Side-chain replacements in a minibinder against a Nocardia TY-Chap N-terminal domain-containing protein

The starting design is a helical minibinder of 70 residues: MDYEEVLEELEEAAAEAKSKLELLFIRFEYHPRFVESPGFVPEGTAGLWEERAREIREAAEKREFSKESQ

Its target is a TY-Chap N-terminal domain-containing protein from Nocardia, of which this sequence may be a single domain: MTDWDQFAEGLAQHLATLPTGAVVKIIESDESAEVPRYAQFLQSDTKLFAEVVGDDWLDEDKGAGEAGERLLAEAGWHQPDDAHSGNWWFDSAWPIDSAAYQRLASMVVTGLRDALRVTDLADFYYEAWNGNAGNRKLDLPLLGIPPLD

A model of the two together, with the target as the first chain:
């Protein structure tokens, strides 16, 4: 039984209901790292923007490496570039159907679990808010990880 | 808000960032303002966004942040 199955299903459901202006961040709690492993999302009027951290920011032992980069690319992530600050990225049209949200959630799991080799979500937390509503916090209880207090 | 005002806001936020992670988050949160409104962006300024994003990345790589900030 894996927290990854719960995480993927919950993420797909939450992404499908984000309001315009929503920002979501899925972040490893790692005090020893300048930049932890993370994924992030922003819902605009027309697109859902998604990113997974690129190797340039990560300690050598936490980066995707050549094998992980192939997994990210095969999953559908676009190559890091300067416009995305060296992160992997994917711009999803909006609105889209539930199957497309499930595929995006699967892409995130491939990125974190398989490419970046996160073994479990025990040390991860989320932050979520609506930037168009005074940064009102959004609750994402289906992810199975805690919010930042 | 016009393109130059959004750039000024980004520059102010980036200058006050306390960590590399905060710089990366700031860049991401501003990204849709530059890419979603092509008619808002003056001709020839798409490269300016890429140049500004690169400068923020370079600053993050070179700036020394106190360990207490991140």
């Amino acid at each position: 039984m894996t927290d990854w199955d719960q995480f993927a299903e919950g993420l797909a459901q939450h992404l499908a209901t984000l309001p315009t202006g929503a920002v979501v961040k899925i972040i490893e709690s790692d005090e020893s790292a300048e930049v932890p492993r993370y994924a992030q999302f922003l819902q605009s009027d027309t697109k859902l923007f998604a990113e997974v951290v690129g190797d340039d920011w990560l300690d050598e032992d936490k980066g995707a490496g050549e094998a992980g980069e192939r997994l990210l690319a095969e999953a559908g992530w676009h190559q890091p570039d300067d416009a995305h600050s060296g992160n992997w990225w994917f711009d999803s049209a909006w609105p889209i159907d539930s199957a497309a949200y499930q595929r995006l959630a699967s892409m995130v799991v491939t990125g974190l679990r398989d490419a970046l080799r996160v073994t479990d979500l025990a040390d991860f937390y989320y932050e979520a808010w609506n930037g168009n509503a005074g940064n009102r916090k959004l609750d994402l209880p289906l992810l199975g990880i805690p919010p930042l207090d | 808000m016009d393109y130059e005002e959004v750039l000024e806001e980004l520059e102010e936020a980036a200058a006050e960032a306390k960590s590399k992670l905060e710089l990366l988050f700031i860049r991401f949160e501003y990204h849709p303002r530059f890419v979603e409104s092509p008619g808002f962006v003056p001709e020839g300024t798409a490269g300016l966004w890429e140049e500004r994003a690169r400068e923020i990345r370079e600053a993050a790589e070179k700036r020394e942040f106190s360990k207490e900030s991140q």

All structures and outcomes here come from computation, and none has been measured.

The binder lays its second helix across strands and loops of the target. Binder L21, F25 and F28 form a nonpolar stripe that runs from target P36 and Y38 to L42 and F49. Beside it, binder K20, R27 and E29 form salt bridges with target E34, E51 and K25, respectively. From the third helix, binder R57 pairs with target D56 and D82 and rests against target W57. Each variant is made from the best design so far, called the parent, and compared with it.

1. F28L, in the middle of the second helix, ranks worse than the parent. The phenylalanine lies against target Q40, F41, L42, F49 and E51, whereas leucine reaches only Q40 and L42. New contacts elsewhere, including a salt bridge from binder R54 to target D82, do not compensate. Leucine is still nonpolar, so this patch probably needs the breadth of the ring as well.

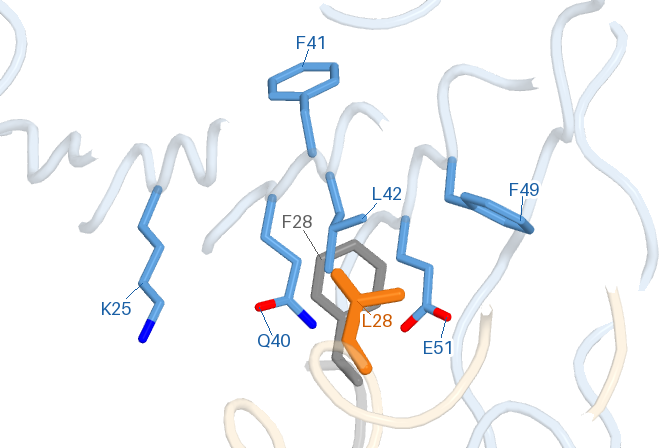
F28L is shown with the old side chain in gray, the new one in orange, and target residues including Q40, L42 and F49 in blue. Dashes in these pictures mark polar contacts in a single prediction; the text follows the consensus of the predictions, so the two can differ.

2. F28K has a strongly negative predicted effect. The variant cannot be placed reliably on the target, so the lysine has no contacts to interpret. A flexible, charged chain is probably a poor substitute for the ring covering target L42 and F49, even with target E51 nearby. The parent keeps F28.

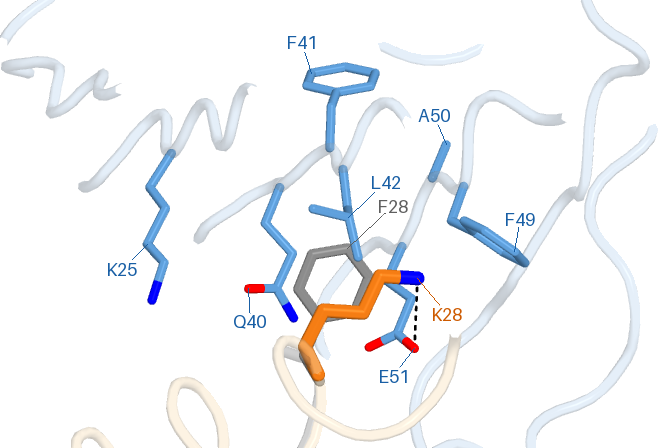
F28K is shown with target Q40, F41, L42, F49 and E51.

3. E36N, farther along the second helix, ranks about level with the parent and is not adopted. Like glutamate, asparagine hydrogen-bonds to target S44 and T46 and touches target F49. A neutral amide can evidently make the same contacts, which suggests that the negative charge is dispensable.

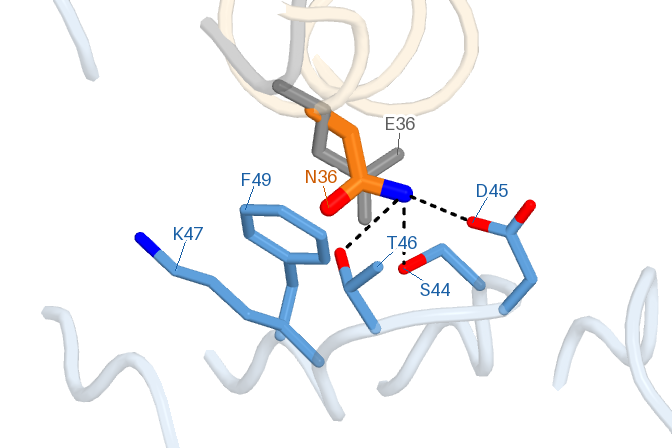
E36N appears beside target S44, T46 and F49.

4. With E36L, the predicted effect is negative. Leucine only grazes target S44, giving up the hydrogen bonds and the contact with target F49, and binder H31 stops packing against target H84. Taken with the asparagine result, this suggests that a polar side chain suits the position in this parent.

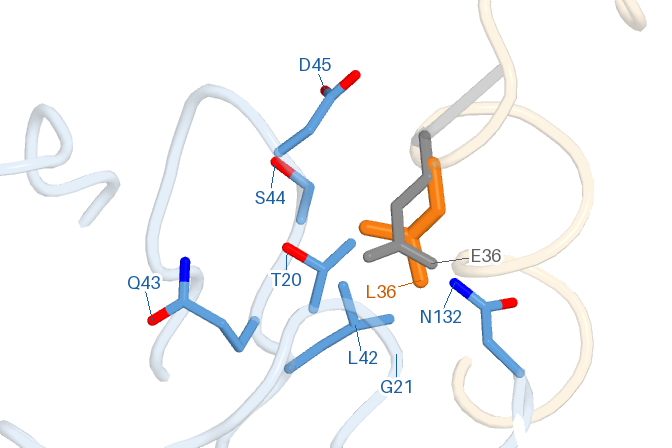
E36L is shown near target L42, Q43 and S44, with the old binder superimposed on the new pose.

5. P32A ranks better and becomes the parent. Alanine sits against target L42 and F49, just as proline does. Elsewhere, binder R33 gains a hydrogen bond to the backbone of target G21 and contact with target L42, and binder K20 reaches target V35. In exchange, binder E29 loses its salt bridge, binder R27 its bond to the target H84 backbone, and binder V35 its contact with target F49. These mixed changes offer no clear explanation. Alanine may help by restoring a backbone amide hydrogen and letting the second helix settle differently.

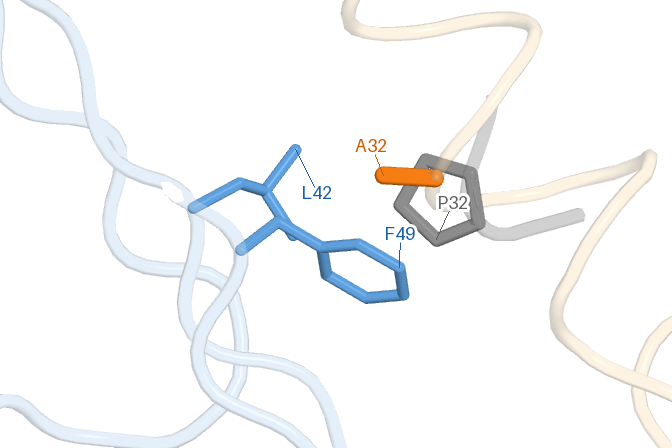
P32A is shown against target L42 and F49.

6. E29P ranks far worse than the new parent. The glutamate here rests on target L42, while the proline variant has no dependable predicted placement. Proline removes the long acidic side chain and probably also distorts the helix right beside binder F28, and either could account for the result.

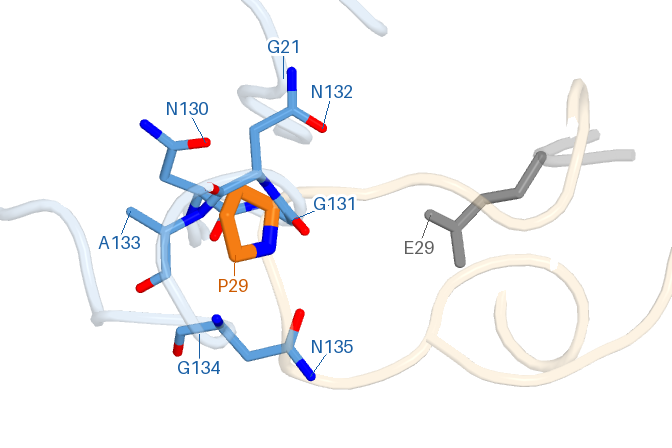
E29P is overlaid on the parent's pose, near target G21, G131 and N132.

7. For L21I, early in the second helix, the predicted effect is roughly neutral, and the parent stands. Isoleucine keeps leucine's contacts with target P36 and Y38, and binder F25 adds one with target Q40. In this setting, a nonpolar side chain of equal size seems to serve equally well.

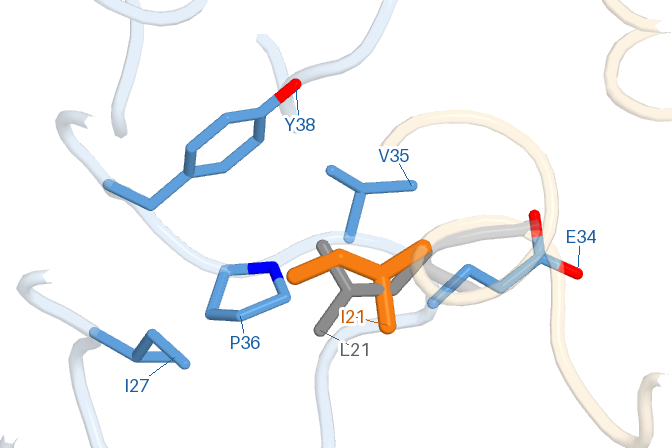
L21I appears with target I27, E34, V35, P36 and Y38.

8. L24P has a positive predicted effect and is carried forward. Leucine touches target V35 and W57, and the more compact proline keeps only W57. Binder K20 now also meets target W57, binder F25 reaches target Q40, and binder R27 recovers its hydrogen bond to the target H84 backbone. Binder R33, meanwhile, lets go of target G21, L42 and N132. The pattern suggests a shift that seats the early part of the second helix more closely. Proline often disrupts helices, so the benefit is probably particular to this spot.

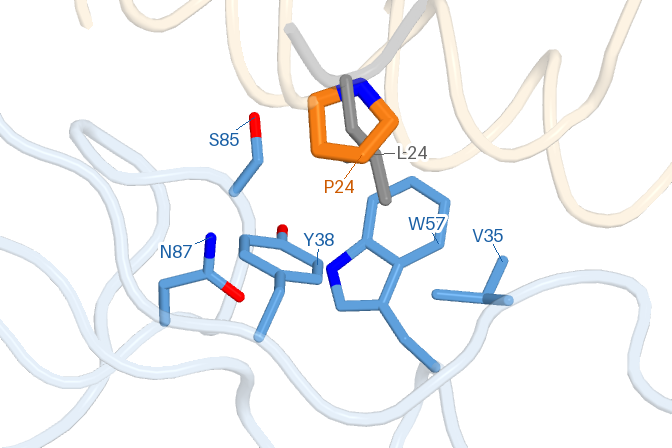
L24P is shown with target V35, Y38, W57, S85 and N87.

9. K62T, in the third helix, ranks better, giving a parent that carries P32A, L24P and K62T. Neither lysine nor threonine stays in contact with the target, so the contacts do not explain the gain. An indirect effect on the binder's shape or charge is possible.

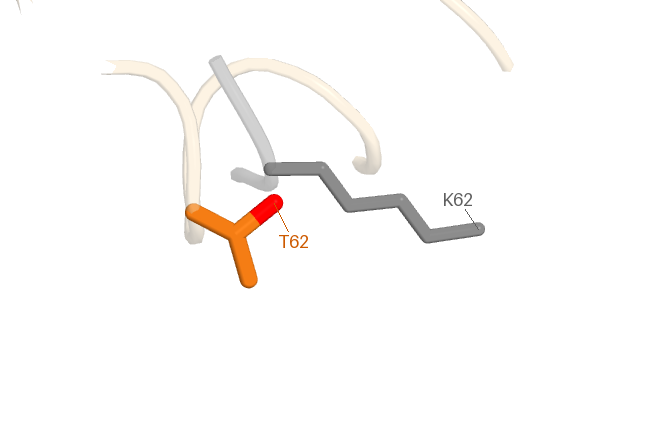
K62T is shown on the binder, with no target residue near enough to draw.

10. The predicted effect of E29S is strongly negative. In the current parent, glutamate lies along target V23, L42 and W129 and again forms a salt bridge with target K25. With serine, the complex is too uncertain to read. A short, uncharged side chain probably supplies neither the packing nor the pairing.

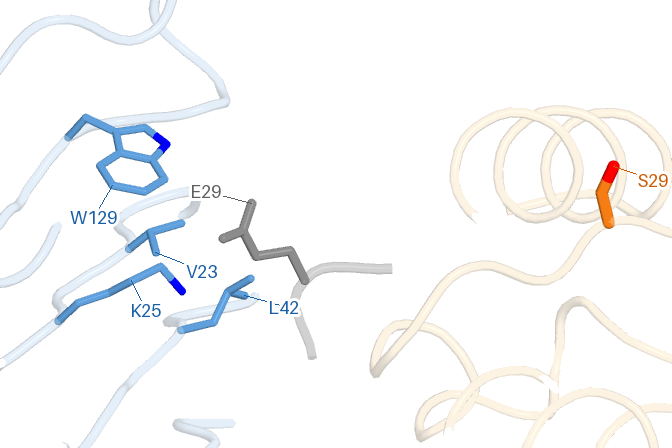
E29S is superimposed on the parent's pose beside target V23, K25, L42 and W129.

11. L21K ranks far worse. Lysine keeps target P36 but trades target Y38 for target V35. The salt bridge from binder E29 to target K25 disappears, as do some contacts with target A83 and H84. New polar contacts from binder R33 and E36 do not make up the difference. A charged side chain seems ill suited to the niche between the target's proline and tyrosine rings.

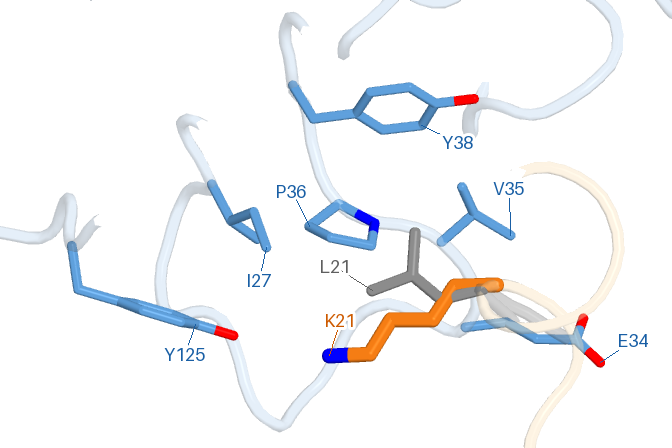
L21K appears among target I27, E34, V35, P36 and Y38.

12. R27T also ranks far worse than the parent. Arginine pairs with target E51, hydrogen-bonds to target S85 and the H84 backbone, and lies against both of those loop residues. The threonine variant yields no trustworthy arrangement on the target. Threonine presumably lacks the reach, charge and hydrogen-bond donors needed to join the acidic strand residue to the loop.

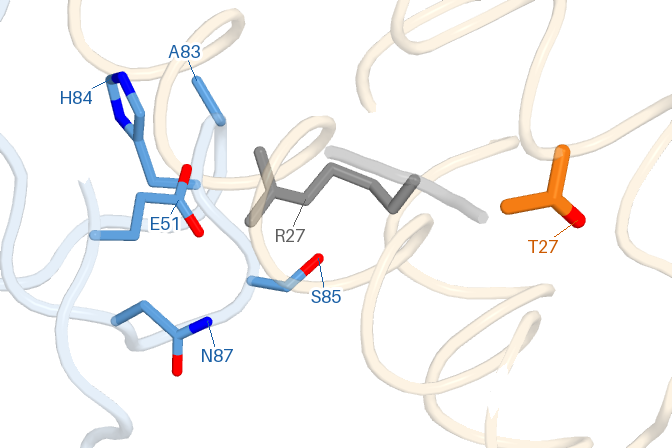
R27T is laid over the parent's pose near target E51, H84 and S85.

13. L21I, made this time in the current parent, has a negative predicted effect. Isoleucine now touches target V35 and P36 and misses Y38, which it retains in variant 7. The parent has since acquired L24P and K62T, and the nearby proline may leave a side chain branched close to the backbone less able to fit. A neutral replacement need not stay neutral once the rest of the design changes.

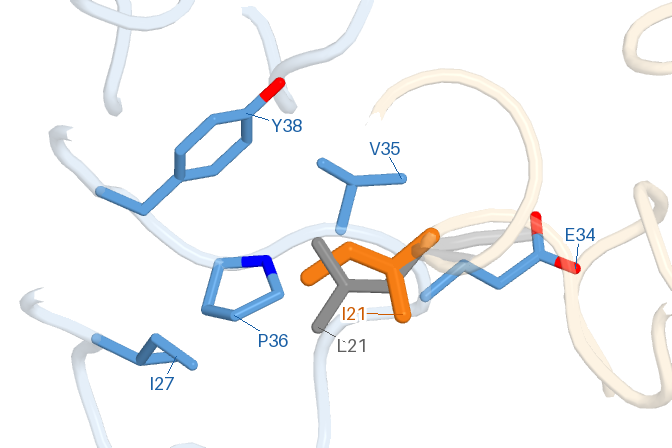
L21I is shown beside target I27, E34, V35, P36 and Y38.

14. With H31M, in the second helix, the design ranks far worse. Histidine rests on target A83 and H84 and hydrogen-bonds to the A83 backbone. Methionine leaves that loop and touches only target F49. Nonpolar contact with the strand apparently cannot stand in for a polar ring holding the loop.

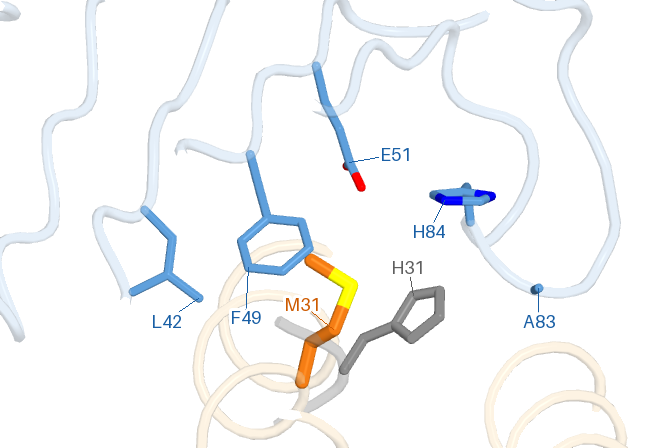
H31M appears with target F49, A83 and H84.

15. H31Y ranks worse, so the parent retains histidine. Tyrosine keeps contact with target H84 and adds target F49, but loses both the packing and the hydrogen bond at target A83. Its ring may preserve part of histidine's role, which would fit a smaller penalty than methionine's.

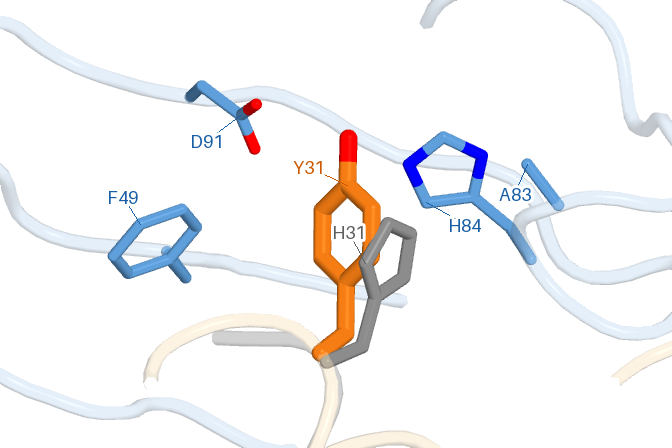
H31Y is shown with target F49, A83, H84 and D91.

16. E29D has a strongly negative predicted effect. The variant's position on the target is unreliable, although aspartate keeps the charge and is only one methylene group shorter. Glutamate's length probably matters, allowing it to cover target V23, L42 and W129 while reaching target K25.

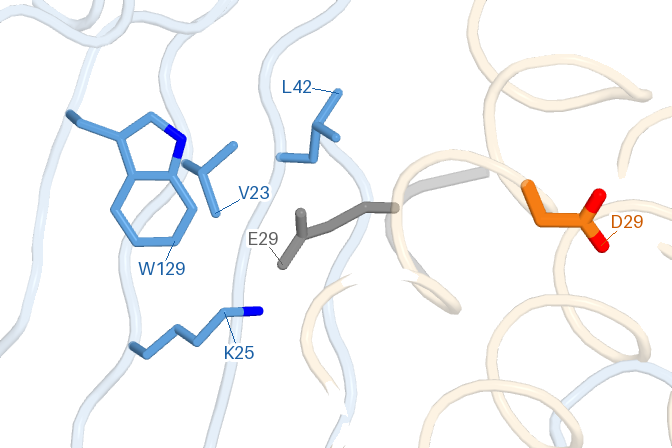
E29D is overlaid on the parent's pose with target V23, K25, L42 and W129.

17. L21F ranks far worse. Phenylalanine keeps target P36 and reaches target I27 but loses target Y38, and binder A60 parts from target W57. The ring may be too bulky to sit where leucine does. Every replacement at this position that loses target Y38 ranks below its parent, which suggests that this contact matters.

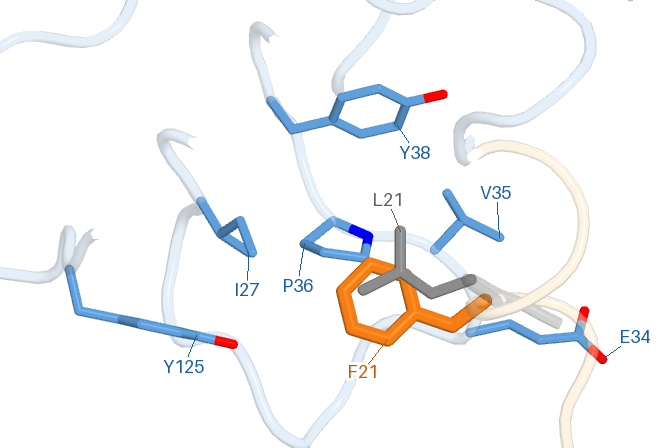
L21F appears among target I27, P36, Y38 and Y125.

The best design is variant 9, which combines P32A, L24P and K62T. It ranks far better than the start, and its interface is predicted with confidence. Its sequence is: MDYEEVLEELEEAAAEAKSKLELPFIRFEYHARFVESPGFVPEGTAGLWEERAREIREAAETREFSKESQ

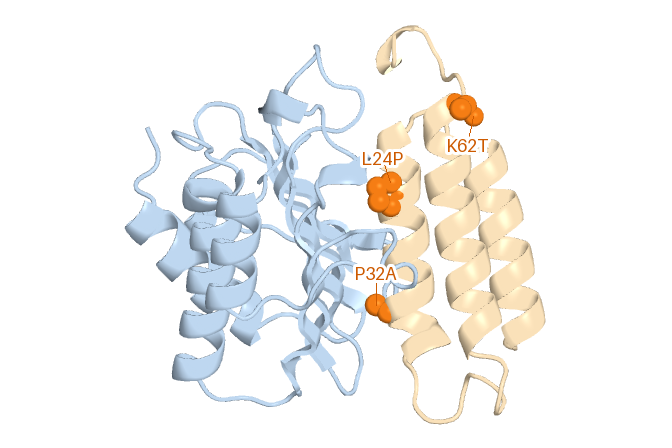
The final complex is shown whole, with the target in pale blue, the binder in pale orange and the side chains that differ from the start as orange spheres.

The predictions favor a binder whose second helix carries closely fitted side chains. They prefer leucine at binder position 21 against target P36 and Y38, and a broad aromatic ring at 28 over target Q40, L42 and F49. Arginine at 27 links target E51 to the H84 and S85 loop, glutamate at 29 reaches target K25, and histidine at 31 holds target A83 and H84. Proline at 24 and alanine at 32 are the preferred compact residues, and threonine at 62 helps for no evident reason. Position 36 favors a polar side chain in the starting design, though its glutamate ends up near the like charge of target D91. Binder K20, F25, R54 and R57 also support the modelled interface, but their tolerance for change is untested.

The predictions argue against lysine or leucine at 28, charge, extra bulk or early branching at 21, shorter side chains at 27 or 29, proline at 29, and any replacement at 31 that gives up the hydrogen bond to the target's loop.